The binder covers a mostly helical surface of a bacterial DUF86 domain-containing protein, where exposed phenylalanine and leucine side chains lie among charged and polar neighbours. All structures and verdicts on binding here come from computation, not experiment.

Target sequence: MPPELGDRDRALVLDMILAAEDALGFVAGFDVKTFAGSKLHQNAATIRSIEVVGEAAGRLSPECRQAHDDVQWSEIIGMRHRLIHGYDKVSLDLVWQVLQEDLPDLLQALRRIHIA

Starting minibinder, 70 residues: PATEEELDRILSPEEKEELDELIDRLMAEYFRRRAAGASAEELARLLAQAEAEVDGFIDRHRRRYYARHA

The two are predicted to dock like this:
């Protein structure tokens, strides 16, 4: 049984859940064509939400990350870094894949972590 | 709605930065109001207003660009 989350880690996991829910909500019902045509939703979903998720993931205790190693923490943290530094050249296809596949999977995992 | 290719054409690098700053300010206000307890209805209005401001910025630059190249 993994150790219980400390108060700080629990707060960070909640921040990640809320940010992921925001990102998914901003693009709900979109297809990739609609997403590519909306600069507001691209920036809102990509910079704001993925940045918040990646920063919170980086601040989680090593113990929390190790206890939940089914989550690709280093990948999540590295995505924020790439998106921040290459924003004007960001691949919209990569961002879209994160929103459609990786982020929903992460959200489900975070919810399991938060409940436990 | 403007494609990324059109935005690259009608906006200078400086104007793209202005657009990014506008979006950053609008979303900062959205999240500030959410943290202060704004209702879902108020947040929806803020987002719709933010979309309109971004569209207005793009429309003004599009009109300028095509007027110069008419």
């Amino acid at each position: 049984m993994p150790p219980e989350l400390g108060d700080r880690d629990r707060a960070l996991v909640l921040d990640m859940i809320l940010a992921a829910e925001d990102a998914l909500g901003f693009v709900a019902g979109f297809d990739v064509k609609t997403f590519a045509g909306s600069k507001l939703h691209q920036n809102a979903a990509t910079i704001r939400s993925i940045e918040v998720v990646g920063e919170a993931a980086g601040r989680l205790s090593p113990e929390c990350r190790q206890a939940h190693d089914d989550v690709q923490w280093s990948e999540i943290i590295g995505m924020r870094h790439r998106l921040i530094h290459g924003y004007d050249k960001v691949s919209l296809d990569l961002v879209w894949q994160v929103l459609q596949e990786d982020l929903p999977d992460l959200l489900q995992a975070l919810r399991r972590i938060h409940i436990a | 709605p403007a494609t990324e290719e059109e935005l690259d054409r009608i906006l200078s690098p400086e104007e793209k930065e202005e657009l990014d700053e506008l979006i950053d300010r609008l979303m900062a206000e959205y999240f500030r109001r959410r943290a202060a307890g704004a209702s879902a209805e108020e947040l929806a209005r803020l987002l719709a207003q933010a979309e309109a401001e971004v569209d207005g910025f793009i429309d003004r630059h599009r009109r300028r660009y095509y007027a110069r190249h008419a």

The binder's second helix lays I23, M27, Y30 and F31 across the patch around target F26 and L40, while its R34 pairs with target D22. The third helix adds L47, E51 and V54, and the first adds L7. Each candidate mutates the working design, the best binder so far, and its mutations carry forward only if it does better.

What happens with I23P and M27T, both in the second helix? Predicted binding is weaker. The original pair covers target F26, K39, L40, N43 and A44, whereas the candidate cannot be placed reliably. Proline may disturb the helix and threonine offers less nonpolar surface, but their effects are not separated.

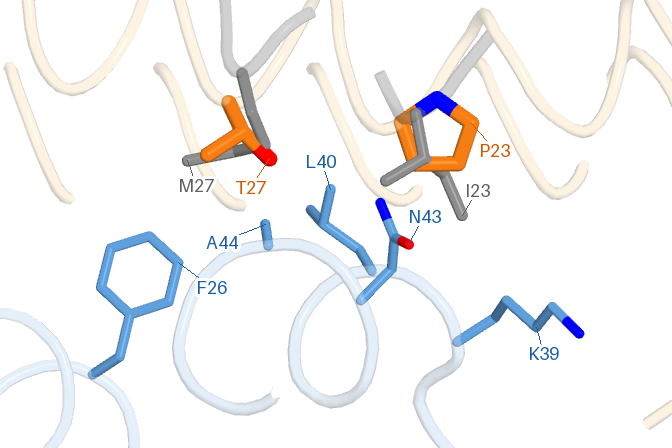
I23P and M27T near target F26, K39, L40, N43 and A44, with old side chains gray, new ones orange and target residues blue. Here and below, any dashes link polar atoms that lie close in one sampled model; the text goes by what most predictions agree on, which may be fewer bonds.

How does E4N, in the first helix, fare? The modelled interface improves greatly, and N4 joins the working design. The glutamate has no lasting partner, but asparagine brushes target A36, K39, Q42 and L92, and binder A2 gains a hydrogen bond to target G37, backbone to backbone. The shorter, neutral side chain may let this end settle closer.

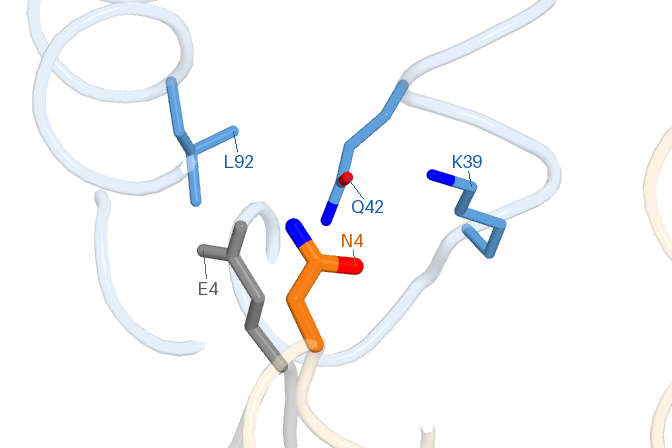
E4N beside target K39, Q42 and L92.

What follows from F31Y, which adds a hydroxyl on the second helix? Predicted binding is much weaker. Phenylalanine rests against target F26 and R48, and with tyrosine no dependable arrangement emerges. The site may lack room or a hydrogen-bond partner for the hydroxyl.

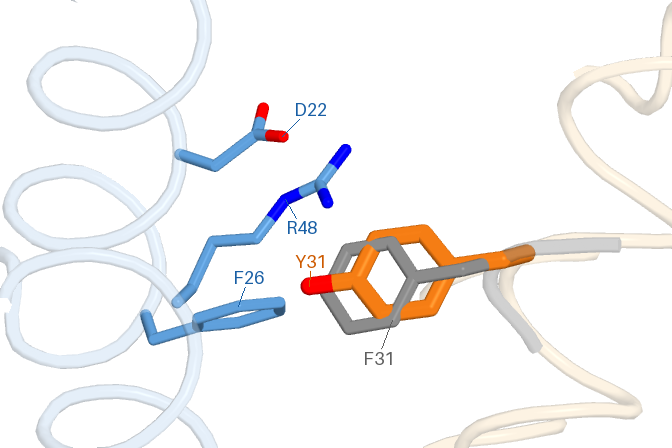
F31Y with target D22, F26 and R48.

Further along that helix, what does R34H do? The modelled interface deteriorates sharply. Arginine forms a salt bridge with target D22, while histidine leaves the binder's position uncertain. Being shorter and mostly uncharged, it probably cannot maintain the pairing.

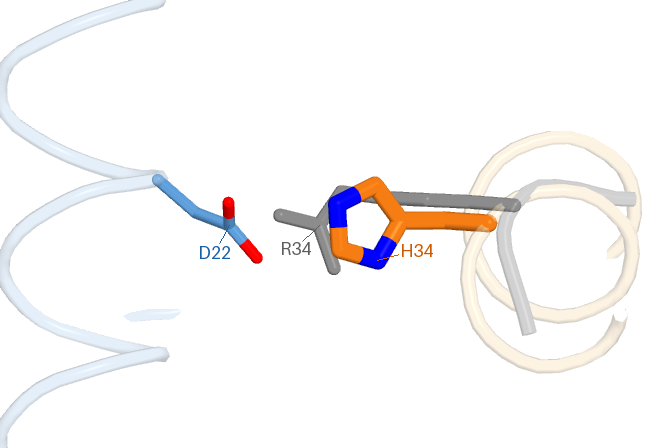
R34H and target D22.

How does the second helix respond to Y30W? Predicted binding is stronger, so W30 is kept alongside N4. Tyrosine touches target F26; tryptophan keeps that contact and reaches target D22, against which binder R34 now also nestles. The broader ring plausibly fills space between the nonpolar patch and the salt bridge.

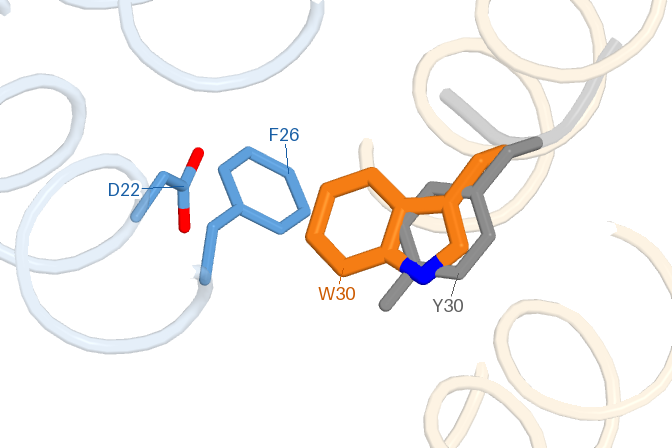
Y30W next to target D22 and F26.

What comes of pairing N4R with L7N in the first helix? The result is much weaker predicted binding. Arginine trades the light contacts of N4 for a hydrogen bond to the backbone of target D88, and position 7 lets go of target K39. Binder A50 meets target L40, but the bond from A2 to target G37 disappears. Either mutation could be unseating this end.

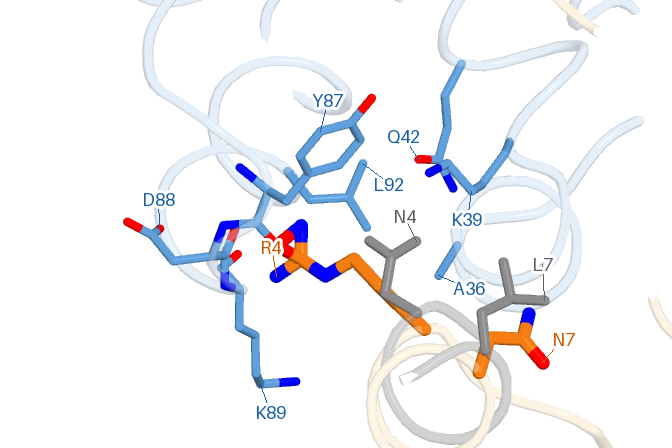
N4R and L7N amid target residues including K39, Q42 and D88.

What is the effect of H69N, at the end of the third helix? Predicted binding is essentially unchanged, and the working design retains H69. Neither side chain makes lasting contact with the target, which likely explains the indifference.

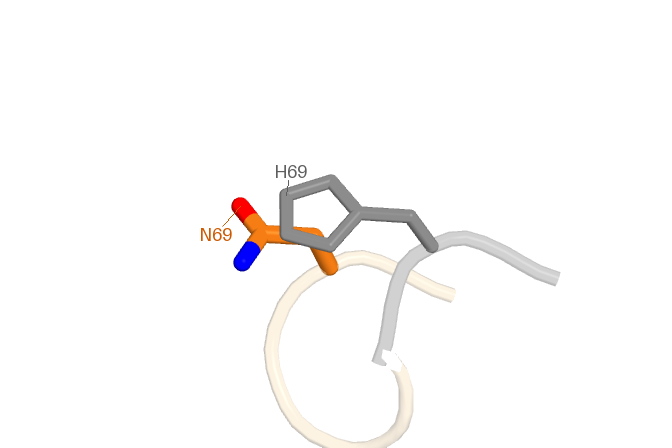
H69N, with no target residue near enough to draw.

How do M27W in the second helix and V54F in the third perform together? The modelled interface deteriorates. Tryptophan keeps methionine's partners, adds target R48 and hydrogen-bonds to the backbone of target L40. Phenylalanine presses on target K39 and L40, where valine only grazes the latter. Despite these and other gains, binder L47 loses target F26, so the added bulk may disturb the fit.

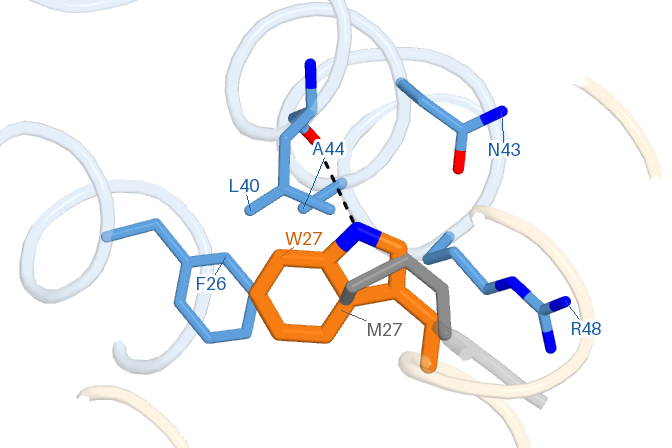
M27W among target F26, L40, N43, A44 and R48.

What about M27E on its own? Predicted binding becomes far weaker. Methionine lies against target F26, L40 and A44, and the glutamate version finds no convincing placement. Burying a charge among these nonpolar groups is probably costly.

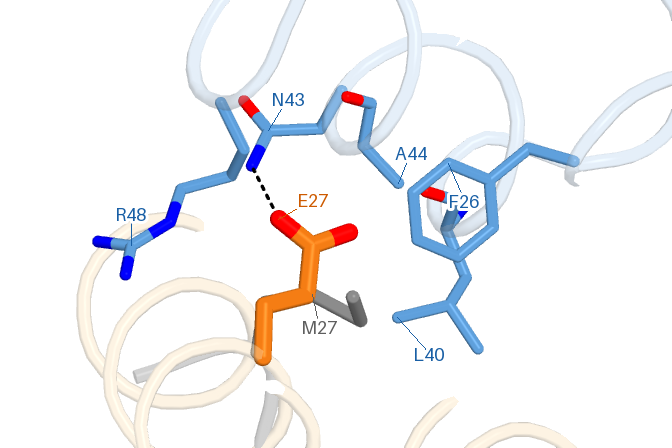
M27E with target F26, L40, N43, A44 and R48.

Where do A2Q, in the opening loop, and F31E, in the second helix, lead? The modelled interface deteriorates badly. Glutamate forms a salt bridge with target R48, but gives up the ring's packing and sits near the like charge of target D22. Position 2 loses its bond to target G37, and the binder shifts, making new hydrogen bonds to target A36 and S38. These apparently fail to compensate, though neither mutation can be blamed alone.

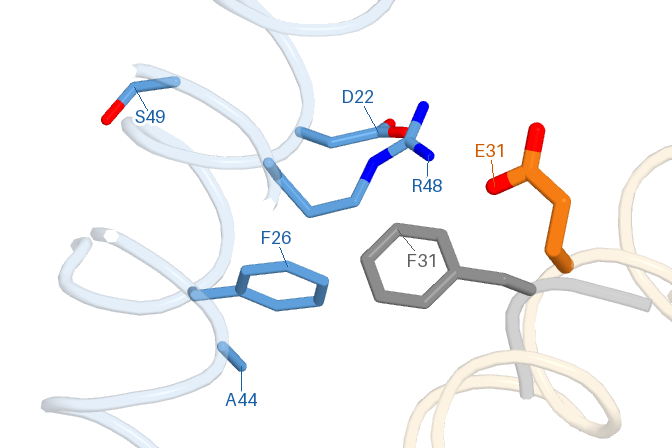
F31E near target D22, F26 and R48.

What if R34K in the second helix accompanies L47A in the third? Predicted binding is much weaker. R34 pairs with target D22 and L47 leans on target F26, but the candidate has no trustworthy bound position. Lysine keeps the charge without arginine's broad hydrogen-bonding tip, and alanine removes most of leucine's bulk; either loss could matter.

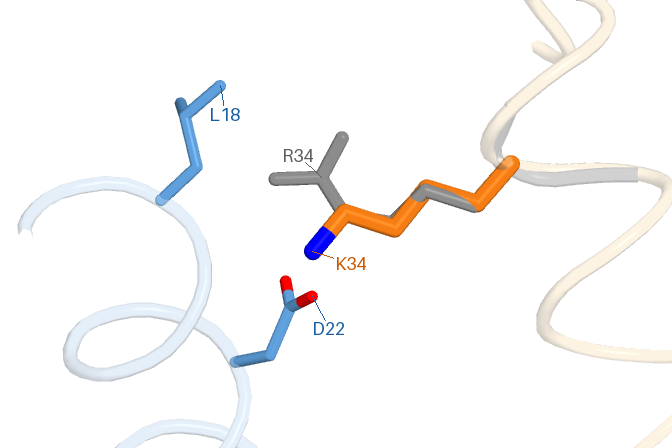
R34K overlaid on the earlier design's pose, beside target L18 and D22.

How does the third helix take L47Q with E51V? The modelled interface deteriorates greatly. Beforehand, L47 meets target F26 and E51 skims target L40 and H41; afterwards, the docking is uncertain. Reversing which position is polar may mismatch this surface.

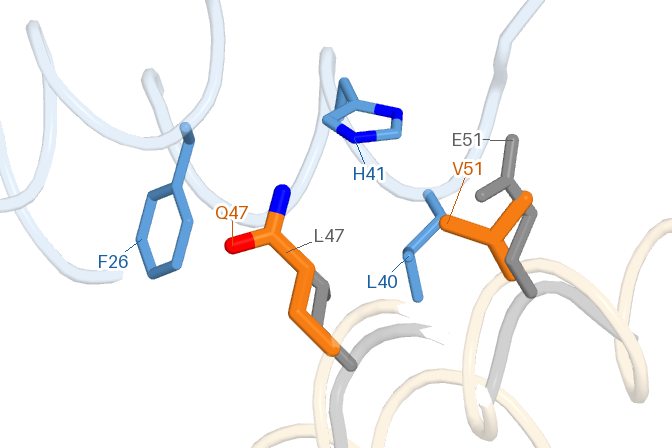
L47Q and E51V with target F26, L40 and H41.

What do F31R and L47P do across the second and third helices? They make predicted binding far weaker. Both original residues touch target F26, and no reliable complex emerges without them. Arginine could repel target R48, while proline could distort the third helix.

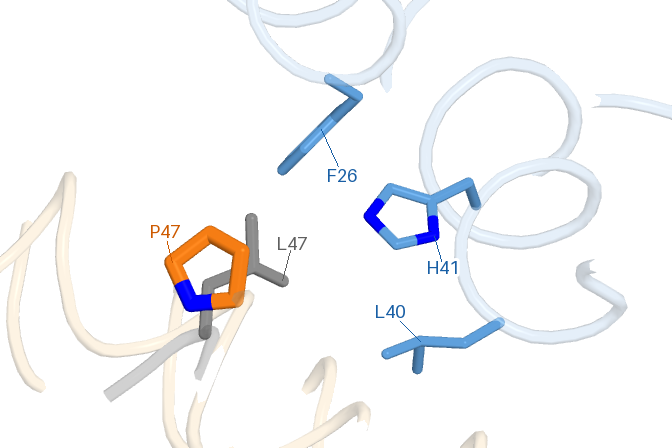
L47P superimposed on the earlier design's pose, near target F26, L40 and H41.

And if L47P comes with L7M in the first helix? Predicted binding is much weaker here too. The contacts of L7 with target K39 and L47 with target F26 give way to an unresolved placement. Proline, which lacks the backbone hydrogen a helix uses, is a shared suspect but is not tested alone.

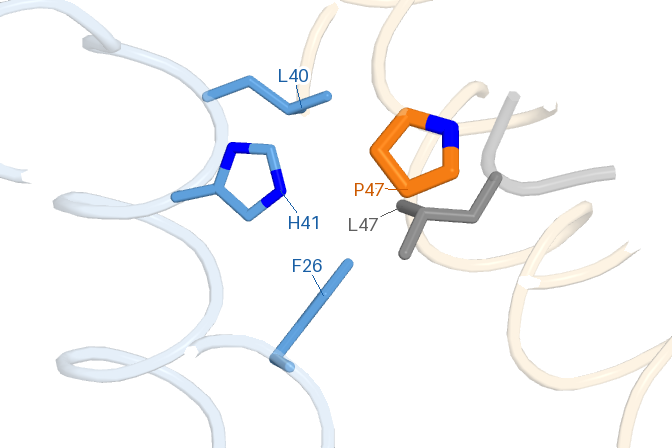
L47P alongside target F26, L40 and H41.

What does the single mutation L47E bring? The modelled interface deteriorates steeply. Glutamate still touches target F26 and adds a hydrogen bond to target H41. Other contacts appear, but binder A2 loses target G37 and binder W30 loses target D22. A charge beside the aromatic ring may cost more than the new bond returns.

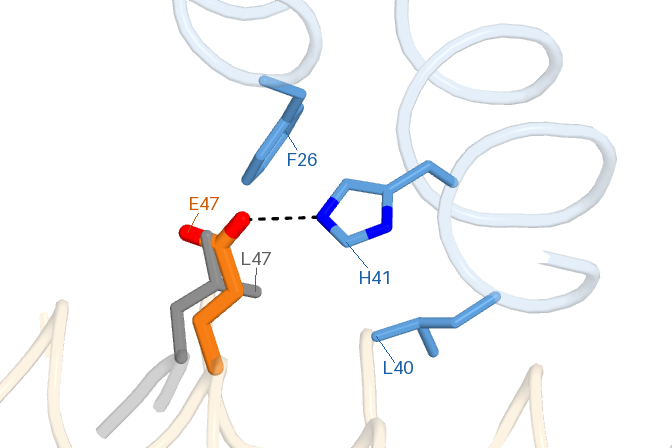
L47E beside target F26, L40 and H41.

How does a candidate with M27L in the second helix and D59E in the third compare? Predicted binding is stronger, and both mutations enter the working design. Leucine keeps target L40 and A44, releases F26 and picks up N43 and R48, while binder D20 gains a salt bridge with target K39. Position 59 has no steady partner either way, so leucine's branched shape is the likelier cause, though it is not isolated.

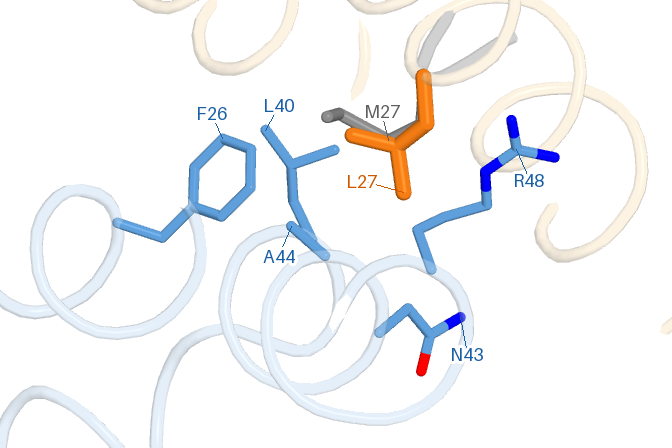
M27L surrounded by target F26, L40, N43, A44 and R48.

What results from L27Y with W30L in the second helix? The modelled interface deteriorates severely. L27 fits against target L40, N43, A44 and R48, and W30 covers target F26, but the new pair yields no credible docking. Tyrosine may crowd one site while leucine underfills the other.

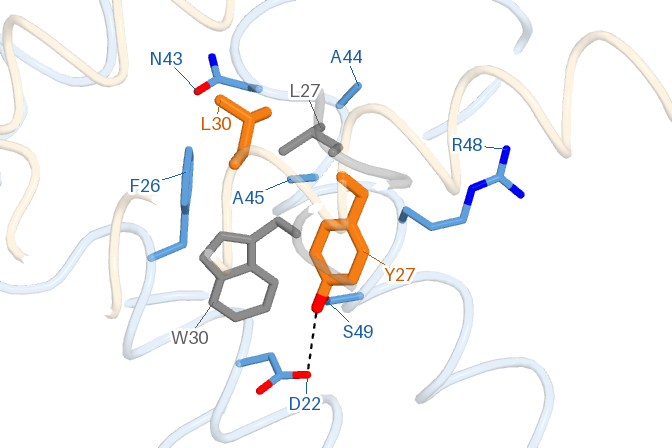
L27Y and W30L with target residues including D22, F26, A44 and R48.

What does E51A do in the third helix? Predicted binding is far weaker. Glutamate lies against target L40 and H41, while alanine reaches only L40. Binder L47 and A50 also meet target L40, but the links from binder A2 to target G37 and from binder D20 and I23 to target K39 vanish. The longer side chain may help set the binder's orientation.

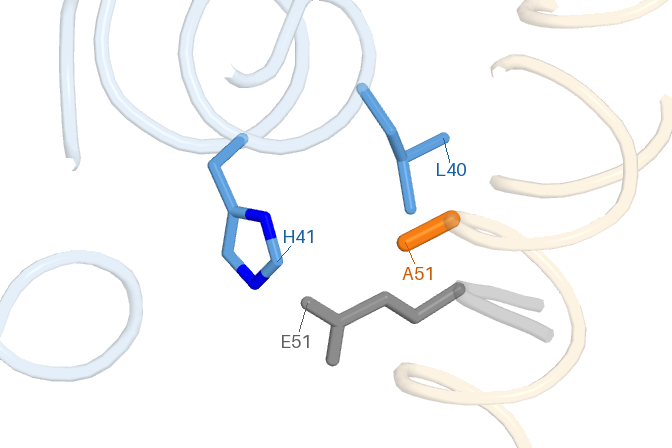
E51A near target L40 and H41.

The best design overall carries E4N, M27L, Y30W and D59E. Its interface is modelled with confidence, and its predicted binding is much stronger than that of the starting binder.

Final sequence: PATNEELDRILSPEEKEELDELIDRLLAEWFRRRAAGASAEELARLLAQAEAEVDGFIERHRRRYYARHA

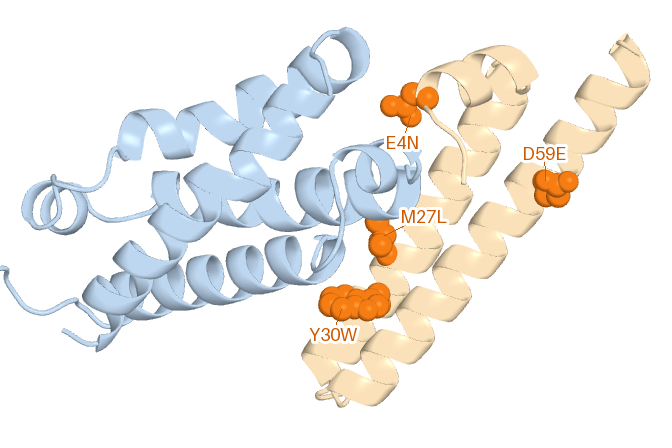
The whole final complex, with the target pale blue, the binder pale orange and side chains that differ from the start as orange spheres.

The predictions favor a binder that covers target F26 and L40 with well-fitted nonpolar side chains: isoleucine at 23, leucine at 27 and 47, tryptophan at 30 and phenylalanine at 31. Around this core, they favor salt bridges from binder R34 to target D22 and from binder D20 to target K39, with E51 long enough to reach target H41. At the binder's amino end, the preferred arrangement has a small, neutral N4 hydrogen-bonded to target Q42, L7 against target K39, and the A2 backbone bonded to target G37.

The same predictions argue against negative charge at binder positions 27 and 47, a ring hydroxyl at 31, histidine at 34 and trimming 51 to alanine. Helical prolines and large rings at 27 also look unfavorable, although that evidence comes only from combined mutations. On this surface, an extra hydrogen bond or salt bridge is not expected to pay for disturbing the nonpolar fit.